A site that mixes exposed hydrocarbon with charged and hydroxyl groups poses a double problem: a binder must cover the nonpolar surface without stranding the polar groups beside it. The site here belonged to a two-component transcriptional regulator from Caballeronia, possibly a single domain of it, and the binder was an 88-residue minibinder. All structures and outcomes described were computed from predicted interfaces, and none was measured.

Target sequence: MAIVLVVDDEPAISSSLSFLLHDVGHEVLTASNGAEALELAEQRNPAVVVSDWLMPVMGGAELRRAFARNSVLCSVPFIFMSGTAHSGETQGTAFLQKPFDVAELLEALAECLRNRAHADPYPR

Starting binder sequence: NEEKEDEAEELVEELIKEGFEDQAEKLAAAALLIMVRKLKNAKSKEEKKKYRKKAKEMVKEFMEDVDKYKDELKEILKILDELEKEEQ

This is the structural model for those sequences.
Amino acid sequence: MAIVLVVDDEPAISSSLSFLLHDVGHEVLTASNGAEALELAEQRNPAVVVSDWLMPVMGGAELRRAFARNSVLCSVPFIFMSGTAHSGETQGTAFLQKPFDVAELLEALAECLRNRAHADPYPR
Amino acid sequence: NEEKEDEAEELVEELIKEGFEDQAEKLAAAALLIMVRKLKNAKSKEEKKKYRKKAKEMVKEFMEDVDKYKDELKEILKILDELEKEEQ
């Protein structure tokens, strides 16, 4: 069980994702834009963000940069949902090209959570 | 009726197999499948009523947005309506 923050301004997508992720045992927070997402994240410290890449006001790239500037949130991984192909691997970031199947999202999420679980809680 | 619940699940599985190109539709179909499976596995009358009602809402929303599979969605809705009548 983990706290997952879903960021998407399309209610059909956010409600379906919330249901699907809750069904596999996660607590889900939903935000319709980047500013709302940042506020929720500061309060709840989610384990992973699942965010649309192109959003009005604050897009996915800007949201990730805002997280990176925050000392608590800077290690939170992102899974972006994008209509275009992306190349180049970035630490703590994954891209899912739309249209993706639910299994692809769940696999990416499981990998993000496995990587966080292996982090040393007492770095030397 | 377990036979009708199995038929509803099979119809949703066939819709997913045939595919959706829209992201919201793909996610909604997956959510519908899980809801029908919850209905099938529910042990109490109250849970069955709850999951059946939610499944009907999901199907109706699909029918408003998707033309391609309208006959299949109507059949699923018909099965859910028949289950409701048997409960009453």
């Amino acid at each position: 069980m983990a706290i997952v923050l879903v960021v998407d301004d399309e209610p059909a997508i956010s409600s379906s994702l919330s249901f699907l992720l809750h069904d596999v045992g996660h607590e889900v927070l939903t935000a319709s834009n980047g500013a709302e997402a940042l506020e929720l994240a500061e309060q709840r410290n989610p384990a992973v963000v699942v965010s649309d890449w192109l959003m009005p006001v604050m897009g996915g790239a800007e949201l990730r940069r805002a997280f990176a500037r925050n000392s608590v949130l800077c290690s939170v991984p992102f899974i972006f949902m994008s209509g275009t192909a992306h190349s180049g691997e970035t630490q703590g970031t994954a891209f899912l090209q739309k249209p993706f199947d639910v299994a692809e999202l769940l696999e990416a999420l499981a990998e993000c959570l496995r990587n966080r679980a292996h982090a040393d809680p007492y770095p030397r | 009726n377990e036979e009708k619940e199995d038929e509803a699940e099979e119809l949703v599985e066939e819709l997913i197999k045939e595919g959706f190109e829209d992201q919201a539709e793909k996610l909604a179909a997956a959510a519908l499948l899980i809801m029908v499976r919850k209905l099938k596995n529910a042990k109490s009358k109250e849970e069955k009523k709850k999951y059946r009602k939610k499944a009907k809402e999901m199907v109706k929303e699909f029918m408003e947005d998707v033309d391609k599979y309208k006959d299949e969605l109507k059949e699923i809705l018909k099965i859910l309506d028949e289950l409701e009548k048997e409960e009453q």

The target presented nonpolar Ile13, Leu17, Phe19 and Leu20 on a helix, alongside Ser15, Ser16 and Asp23, with a nearby loop running from Lys98 to Asp101. The starting binder, the first working design, met them with its second helix.

The first candidate carried M63L, in the binder's third helix, where Met63 had no steady target contact. Relative to the working design, the edit seemed to leave predicted complex formation unaffected. Leu63 made no contact either, and the edit was not kept.

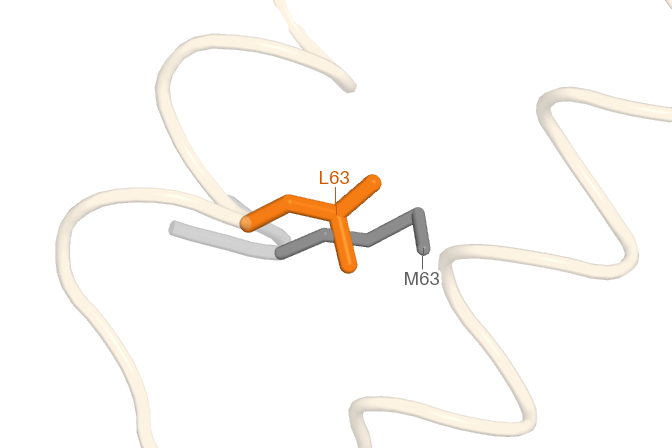
M63L, with the old side chain gray and the new one orange; target residues, blue in these close-ups, are too distant to appear. Only one of the repeated predictions is pictured each time, with dashes for its possible hydrogen bonds; a bond that most other predictions lack is treated as absent in the text.

Next came Q23V, A30L and M35V, all in the second helix. Gln23 lay against the target's Ile13, Lys98, Pro99 and Phe100, hydrogen-bonding to the Phe100 backbone; Ala30 touched target Leu20 and Val102, and Met35 touched Phe19. With these edits, the predicted interaction was severely undermined. No reliable binding arrangement emerged. Valine cannot make the side-chain hydrogen bond, but the other edits may also have contributed.

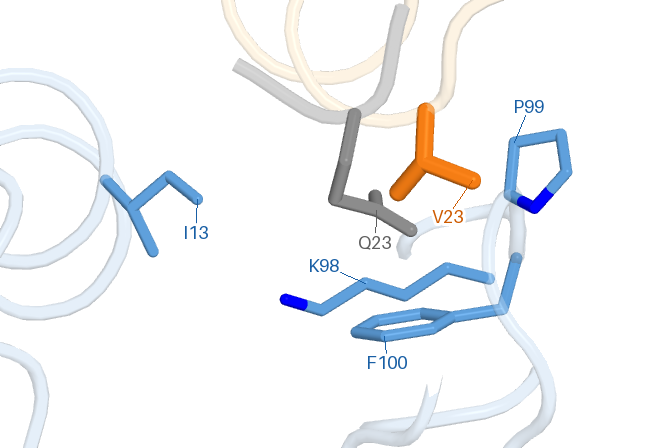
Q23V superposed on the earlier pose, with target Ile13, Lys98, Pro99 and Phe100.

A24N, L27N and A28N placed three amides on the same helix. Ala24 grazed the target's Ala12 and Ile13, Leu27 rested on Ile13, Leu17 and Leu20, and Ala28 brushed Ser16. Modelled binding deteriorated sharply. The binder could not be placed with confidence, plausibly because amides are costly to bury against hydrocarbon.

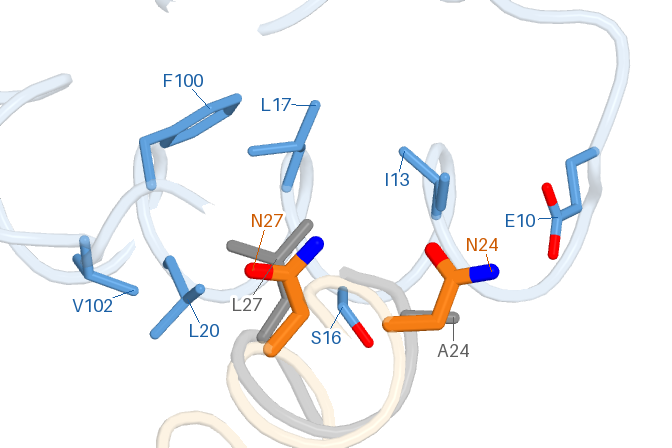
L27N and A24N superposed on the earlier pose, with target residues including Ile13, Leu17 and Leu20.

L27Y and M35F put aromatic rings in place of the leucine on that nonpolar patch and the methionine on target Phe19. The result was a large loss in predicted affinity. No dependable pose remained to show whether the tyrosine, with its polar hydroxyl, or the rigid phenylalanine was responsible.

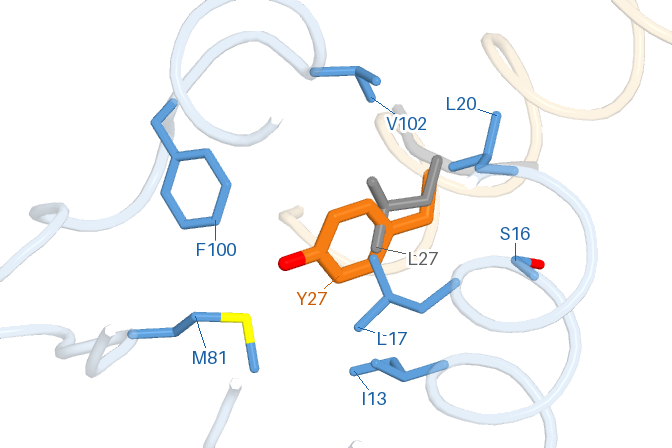
L27Y with target residues including Ile13, Leu17, Leu20 and Phe100.

A24I enlarged the alanine that skimmed target Ala12 and Ile13, while K53E reversed a third-helix charge with no steady target contact. The pair seemed to disfavor complex formation in the model. Ile24 reached the target's Glu10, Ala12 and Ile13, and Leu27 picked up Ser16, yet the added contact brought no net benefit. Crowding near the acidic Glu10 was one possible cause, the charge reversal another.

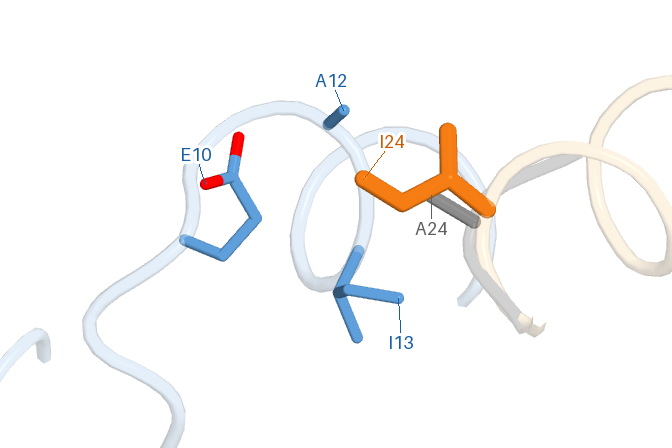
A24I with target Glu10, Ala12 and Ile13.

K26S shortened a second-helix lysine that lay on target Pro99 and formed a salt bridge with Asp101. The predicted interaction was undermined. Ser26 only grazed target Phe100, suggesting that lysine had served twice, its hydrocarbon stem covering the proline and its charge pairing with the aspartate.

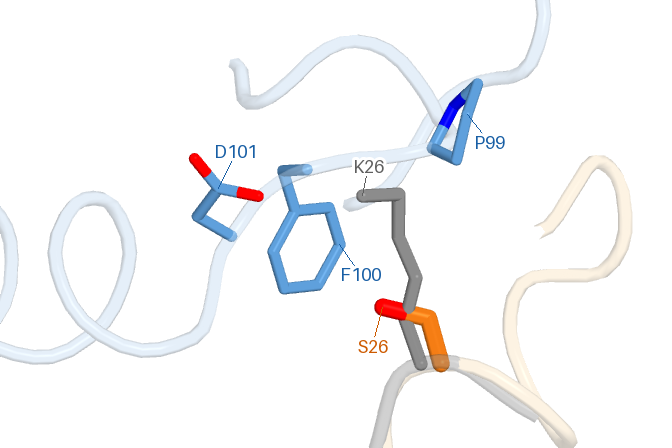
K26S with target Pro99, Phe100 and Asp101.

Q23G, L27I and M35L altered the binder's contacts with the target loop, the nonpolar patch and Phe19, respectively. Predicted binding deteriorated greatly. The complex had no trustworthy pose. Glycine removed the hydrogen-bonding amide and tends to loosen helices, though the reshaped nonpolar side chains could not be excused.

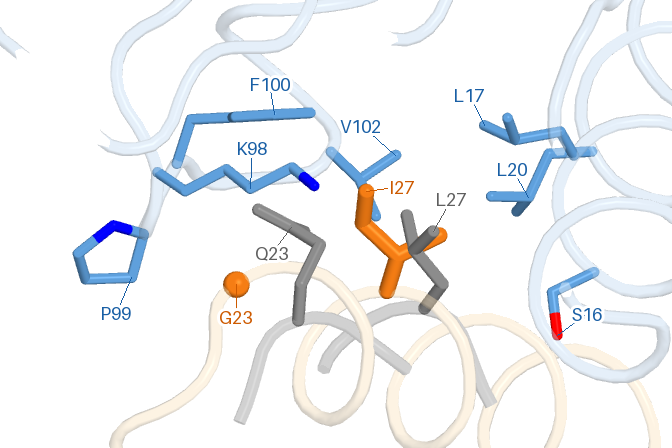
L27I and Q23G with target residues including Leu17, Leu20, Pro99 and Phe100.

The next candidate combined D22T, I34T and M58Q. Ile34, in the second helix, touched target Phe19 and Asp23, whereas Asp22 in a loop and Met58 in the third helix had no steady partners. Predicted affinity rose, and this became the working design. Thr34 kept both contacts, and the other two positions still had none. Elsewhere, binder Tyr51 met Phe19, Lys38 packed against Asp23, Leu27 exchanged Leu20 for Val102, and Ala31 left Phe19. Threonine may have suited a boundary between ring and carboxylate, but its contribution was not isolated.

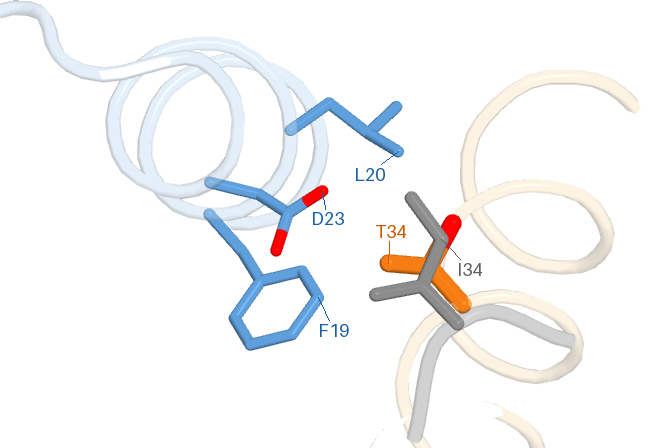
I34T with target Phe19, Leu20 and Asp23.

A24V enlarged the alanine now resting on target Ile13, and D65A removed a third-helix carboxylate without steady contacts. Together they seemed to favor predicted complex formation, and both were carried forward. Val24 stayed on Ile13, and Ala65 grazed target Glu10 and Ala12. Binder Gln58 now hydrogen-bonded to Ser16, while Glu61 touched Ala12 and hydrogen-bonded to Ser15. Removing a negative charge near Glu10 may have let the third helix settle closer, although valine could also have helped.

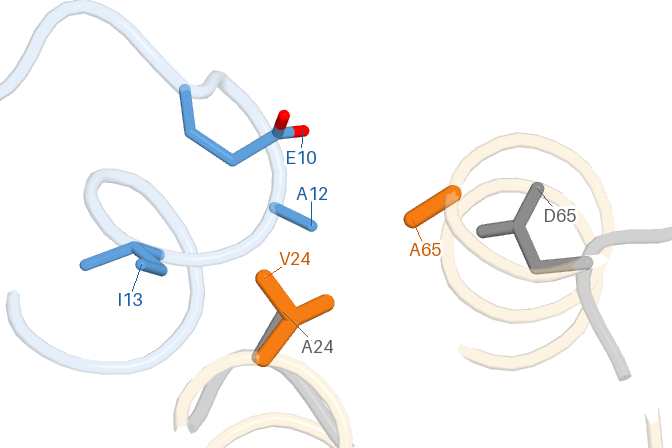
A24V and D65A with target Glu10, Ala12 and Ile13.

A31M lengthened a second-helix alanine lying on target Ser16 and Leu20, and E61D shortened the glutamate touching Ala12 and Ser15. The modelled interaction was heavily undermined. Met31 added Phe19 to its contacts, but Asp61 lost its partners, binder Tyr51 and Lys54 left Phe19, and Leu27 left Val102. The methionine may have wedged the third helix away from the target.

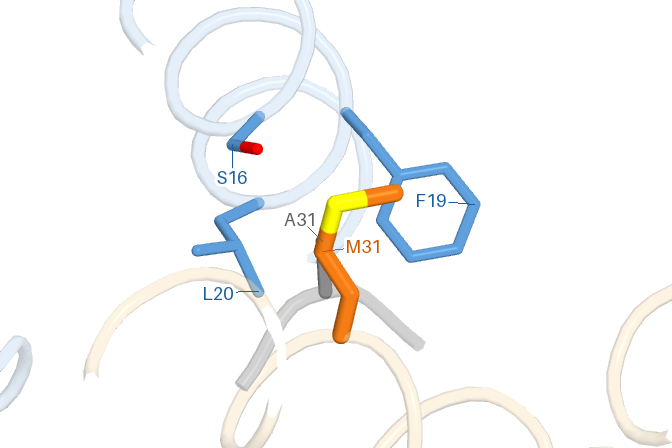
A31M with target Ser16, Phe19 and Leu20.

L11I changed a first-helix leucine with no steady target contact, and Q58E charged the glutamine bonded to target Ser16. Binding was predicted to deteriorate. Glu58 kept the hydrogen bond and Ile11 stayed out of contact, but binder Glu61 slipped off Ala12. A carboxylate is harder to strip of water than an amide, which might explain the loss, as might altered packing within the binder.

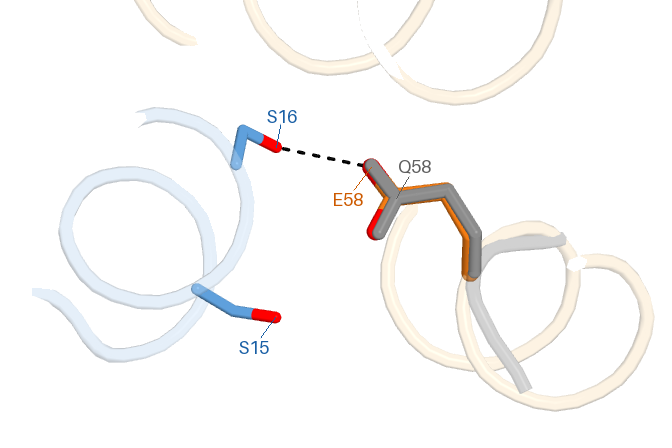
Q58E with target Ser15 and Ser16.

L27R and K54E replaced the leucine on target Ile13, Leu17 and Val102 and the third-helix lysine on Phe19. Predicted affinity fell steeply. No convincing pose was found. Burying arginine's charge in the nonpolar patch was a likely cost, though the glutamate's share was unknown.

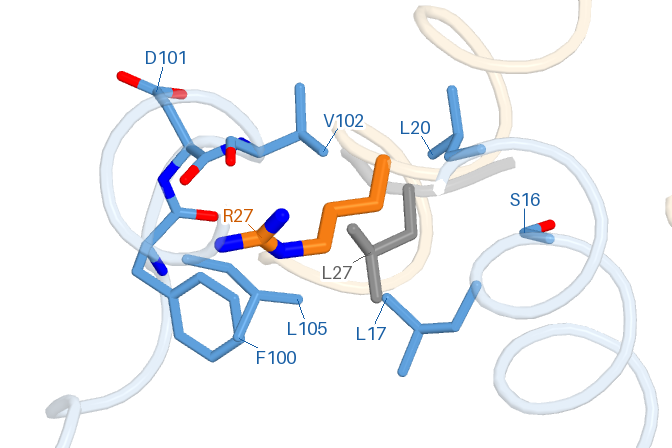
L27R superposed on the earlier pose, with target residues including Leu17, Leu20, Phe100 and Val102.

A30W, A31I and K38R enlarged three second-helix residues. Ala30 touched target Leu20, Ala31 touched Ser16 and Leu20, and Lys38 lay against Asp23 in a salt bridge. The edits seemed to strongly disfavor modelled complex formation. Trp30 extended to target Val102 and Ala103, Ile31 reached Phe19, and Arg38 kept the salt bridge. Again Tyr51 and Lys54 lost Phe19 and Leu27 lost Val102, as though added bulk had propped the surfaces apart.

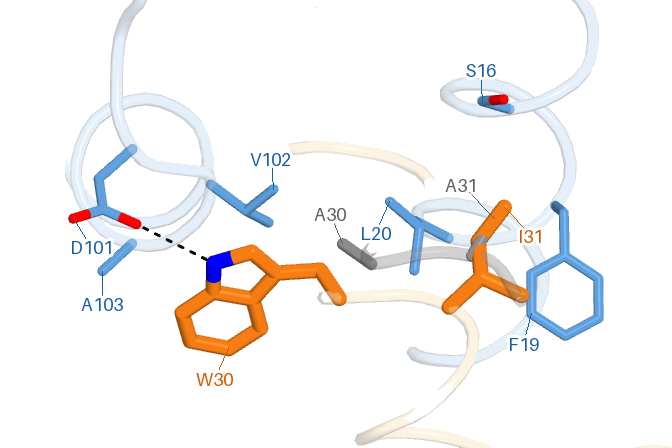
A31I and A30W with target residues including Phe19, Leu20, Val102 and Ala103.

K26E reversed the charge of the lysine on target Pro99 and Asp101, while A31R replaced the alanine on Ser16 and Leu20. The predicted interaction was badly undermined. Glu26 lay on Phe100 and close to the like-charged Asp101, and Arg31 touched Ser16 and Phe19. Binder Tyr51, Lys54 and Leu27 lost the same contacts as with the other enlargements of Ala31, suggesting crowding in addition to repulsion.

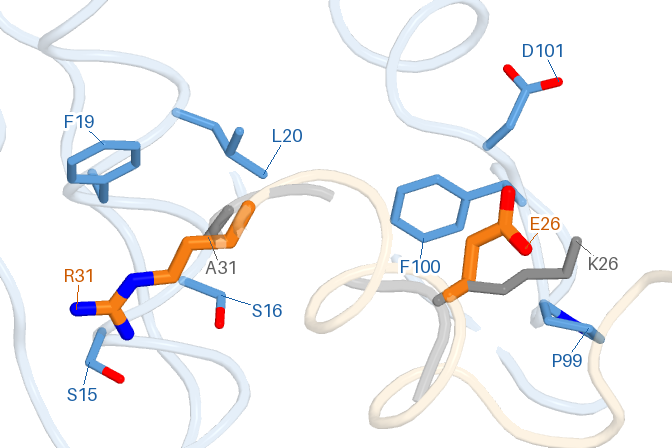
A31R and K26E with target residues including Ser16, Phe19, Pro99 and Asp101.

Y51E replaced the third-helix tyrosine resting on target Phe19. Computed binding deteriorated. Glu51 found no steady partner, and binder Lys54 also left Phe19. The tyrosine ring had probably supplied nonpolar cover that a carboxylate could not.

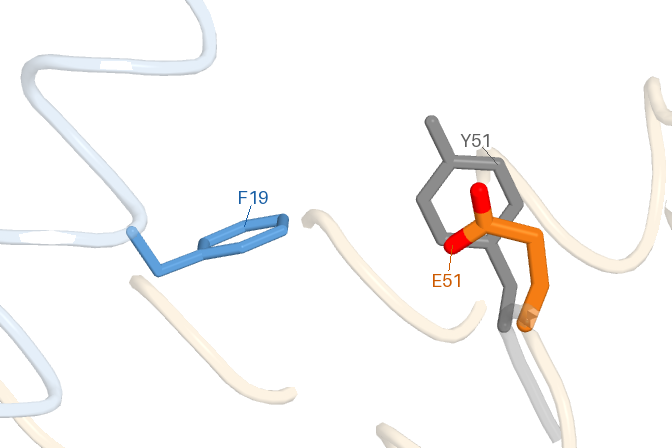
Y51E with target Phe19.

E61L exchanged the glutamate that touched target Ala12 and hydrogen-bonded to Ser15 for a hydrocarbon side chain. It brought a gain in predicted affinity and entered the working design. Leu61 gave up the hydrogen bond and packed against Pro11 and Ala12. Covering these nonpolar residues was apparently worth more than a bond for which water could compete; the shorter aspartate tried earlier had achieved neither.

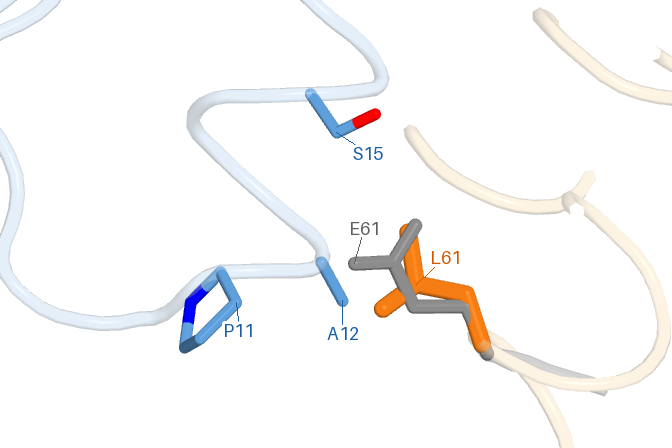
E61L with target Pro11, Ala12 and Ser15.

L27F placed a ring where leucine now touched target Ile13 and Leu17. It seemed to leave predicted complex formation essentially unaffected, and leucine was retained. Phe27 additionally reached target Met81, Phe100 and Val102, while binder Lys26 gained Phe100 and Gln23 lost Pro99. The patch evidently had room for a ring, but the contacts did not explain why wider coverage brought no advantage.

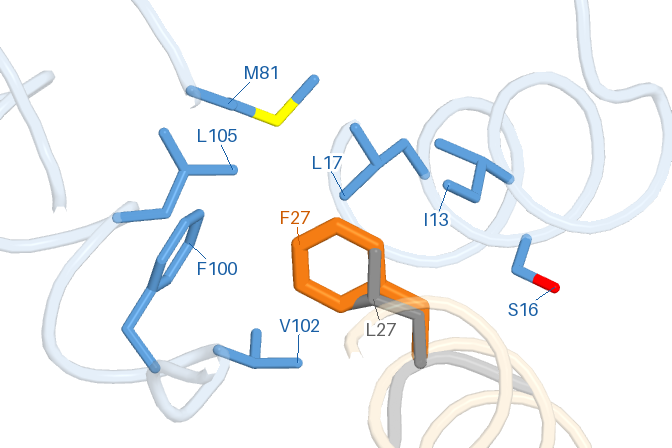
L27F with target residues including Ile13, Leu17, Met81, Phe100 and Val102.

The best design overall thus carried D22T, A24V, I34T, M58Q, E61L and D65A. It was predicted to bind far better than the start, with a confidently modelled interface.

Final binder sequence: NEEKEDEAEELVEELIKEGFETQVEKLAAAALLTMVRKLKNAKSKEEKKKYRKKAKEQVKLFMEAVDKYKDELKEILKILDELEKEEQ

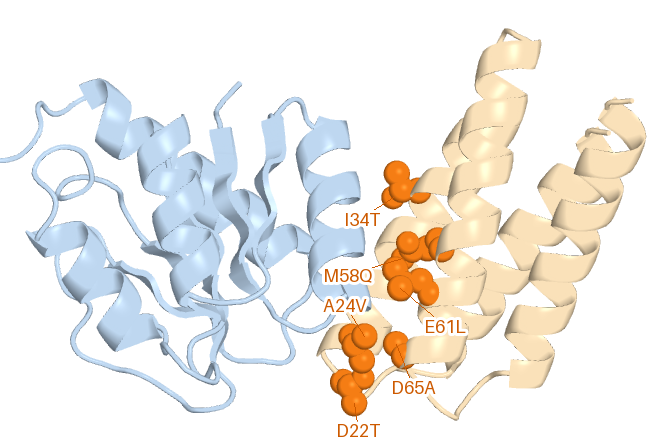
The final complex, with the target pale blue, the binder pale orange and the side chains that differ from the start as orange spheres.

For this target, the predictions favored a nonpolar center with matched polar edges. Binder position 27 took leucine or phenylalanine against target Ile13 and Leu17, with Val24 beside it and small alanines at 30 and 31. Binder Thr34, Met35, Tyr51 and Lys54 surrounded target Phe19, and nonpolar Leu61 covered Pro11 and Ala12. At the edges, binder Gln23 bonded to the Phe100 backbone and neutral Gln58 to Ser16, while Lys26 and Lys38 paired with target Asp101 and Asp23. Single edits supported the long cation at 26, the ring at 51 and the hydrocarbon at 61 most directly. Combined edits argued, less conclusively, against polar or charged groups at 27, bulk at 30 and 31, loss of the amide at 23, and carboxylates at 26, 58 and 65.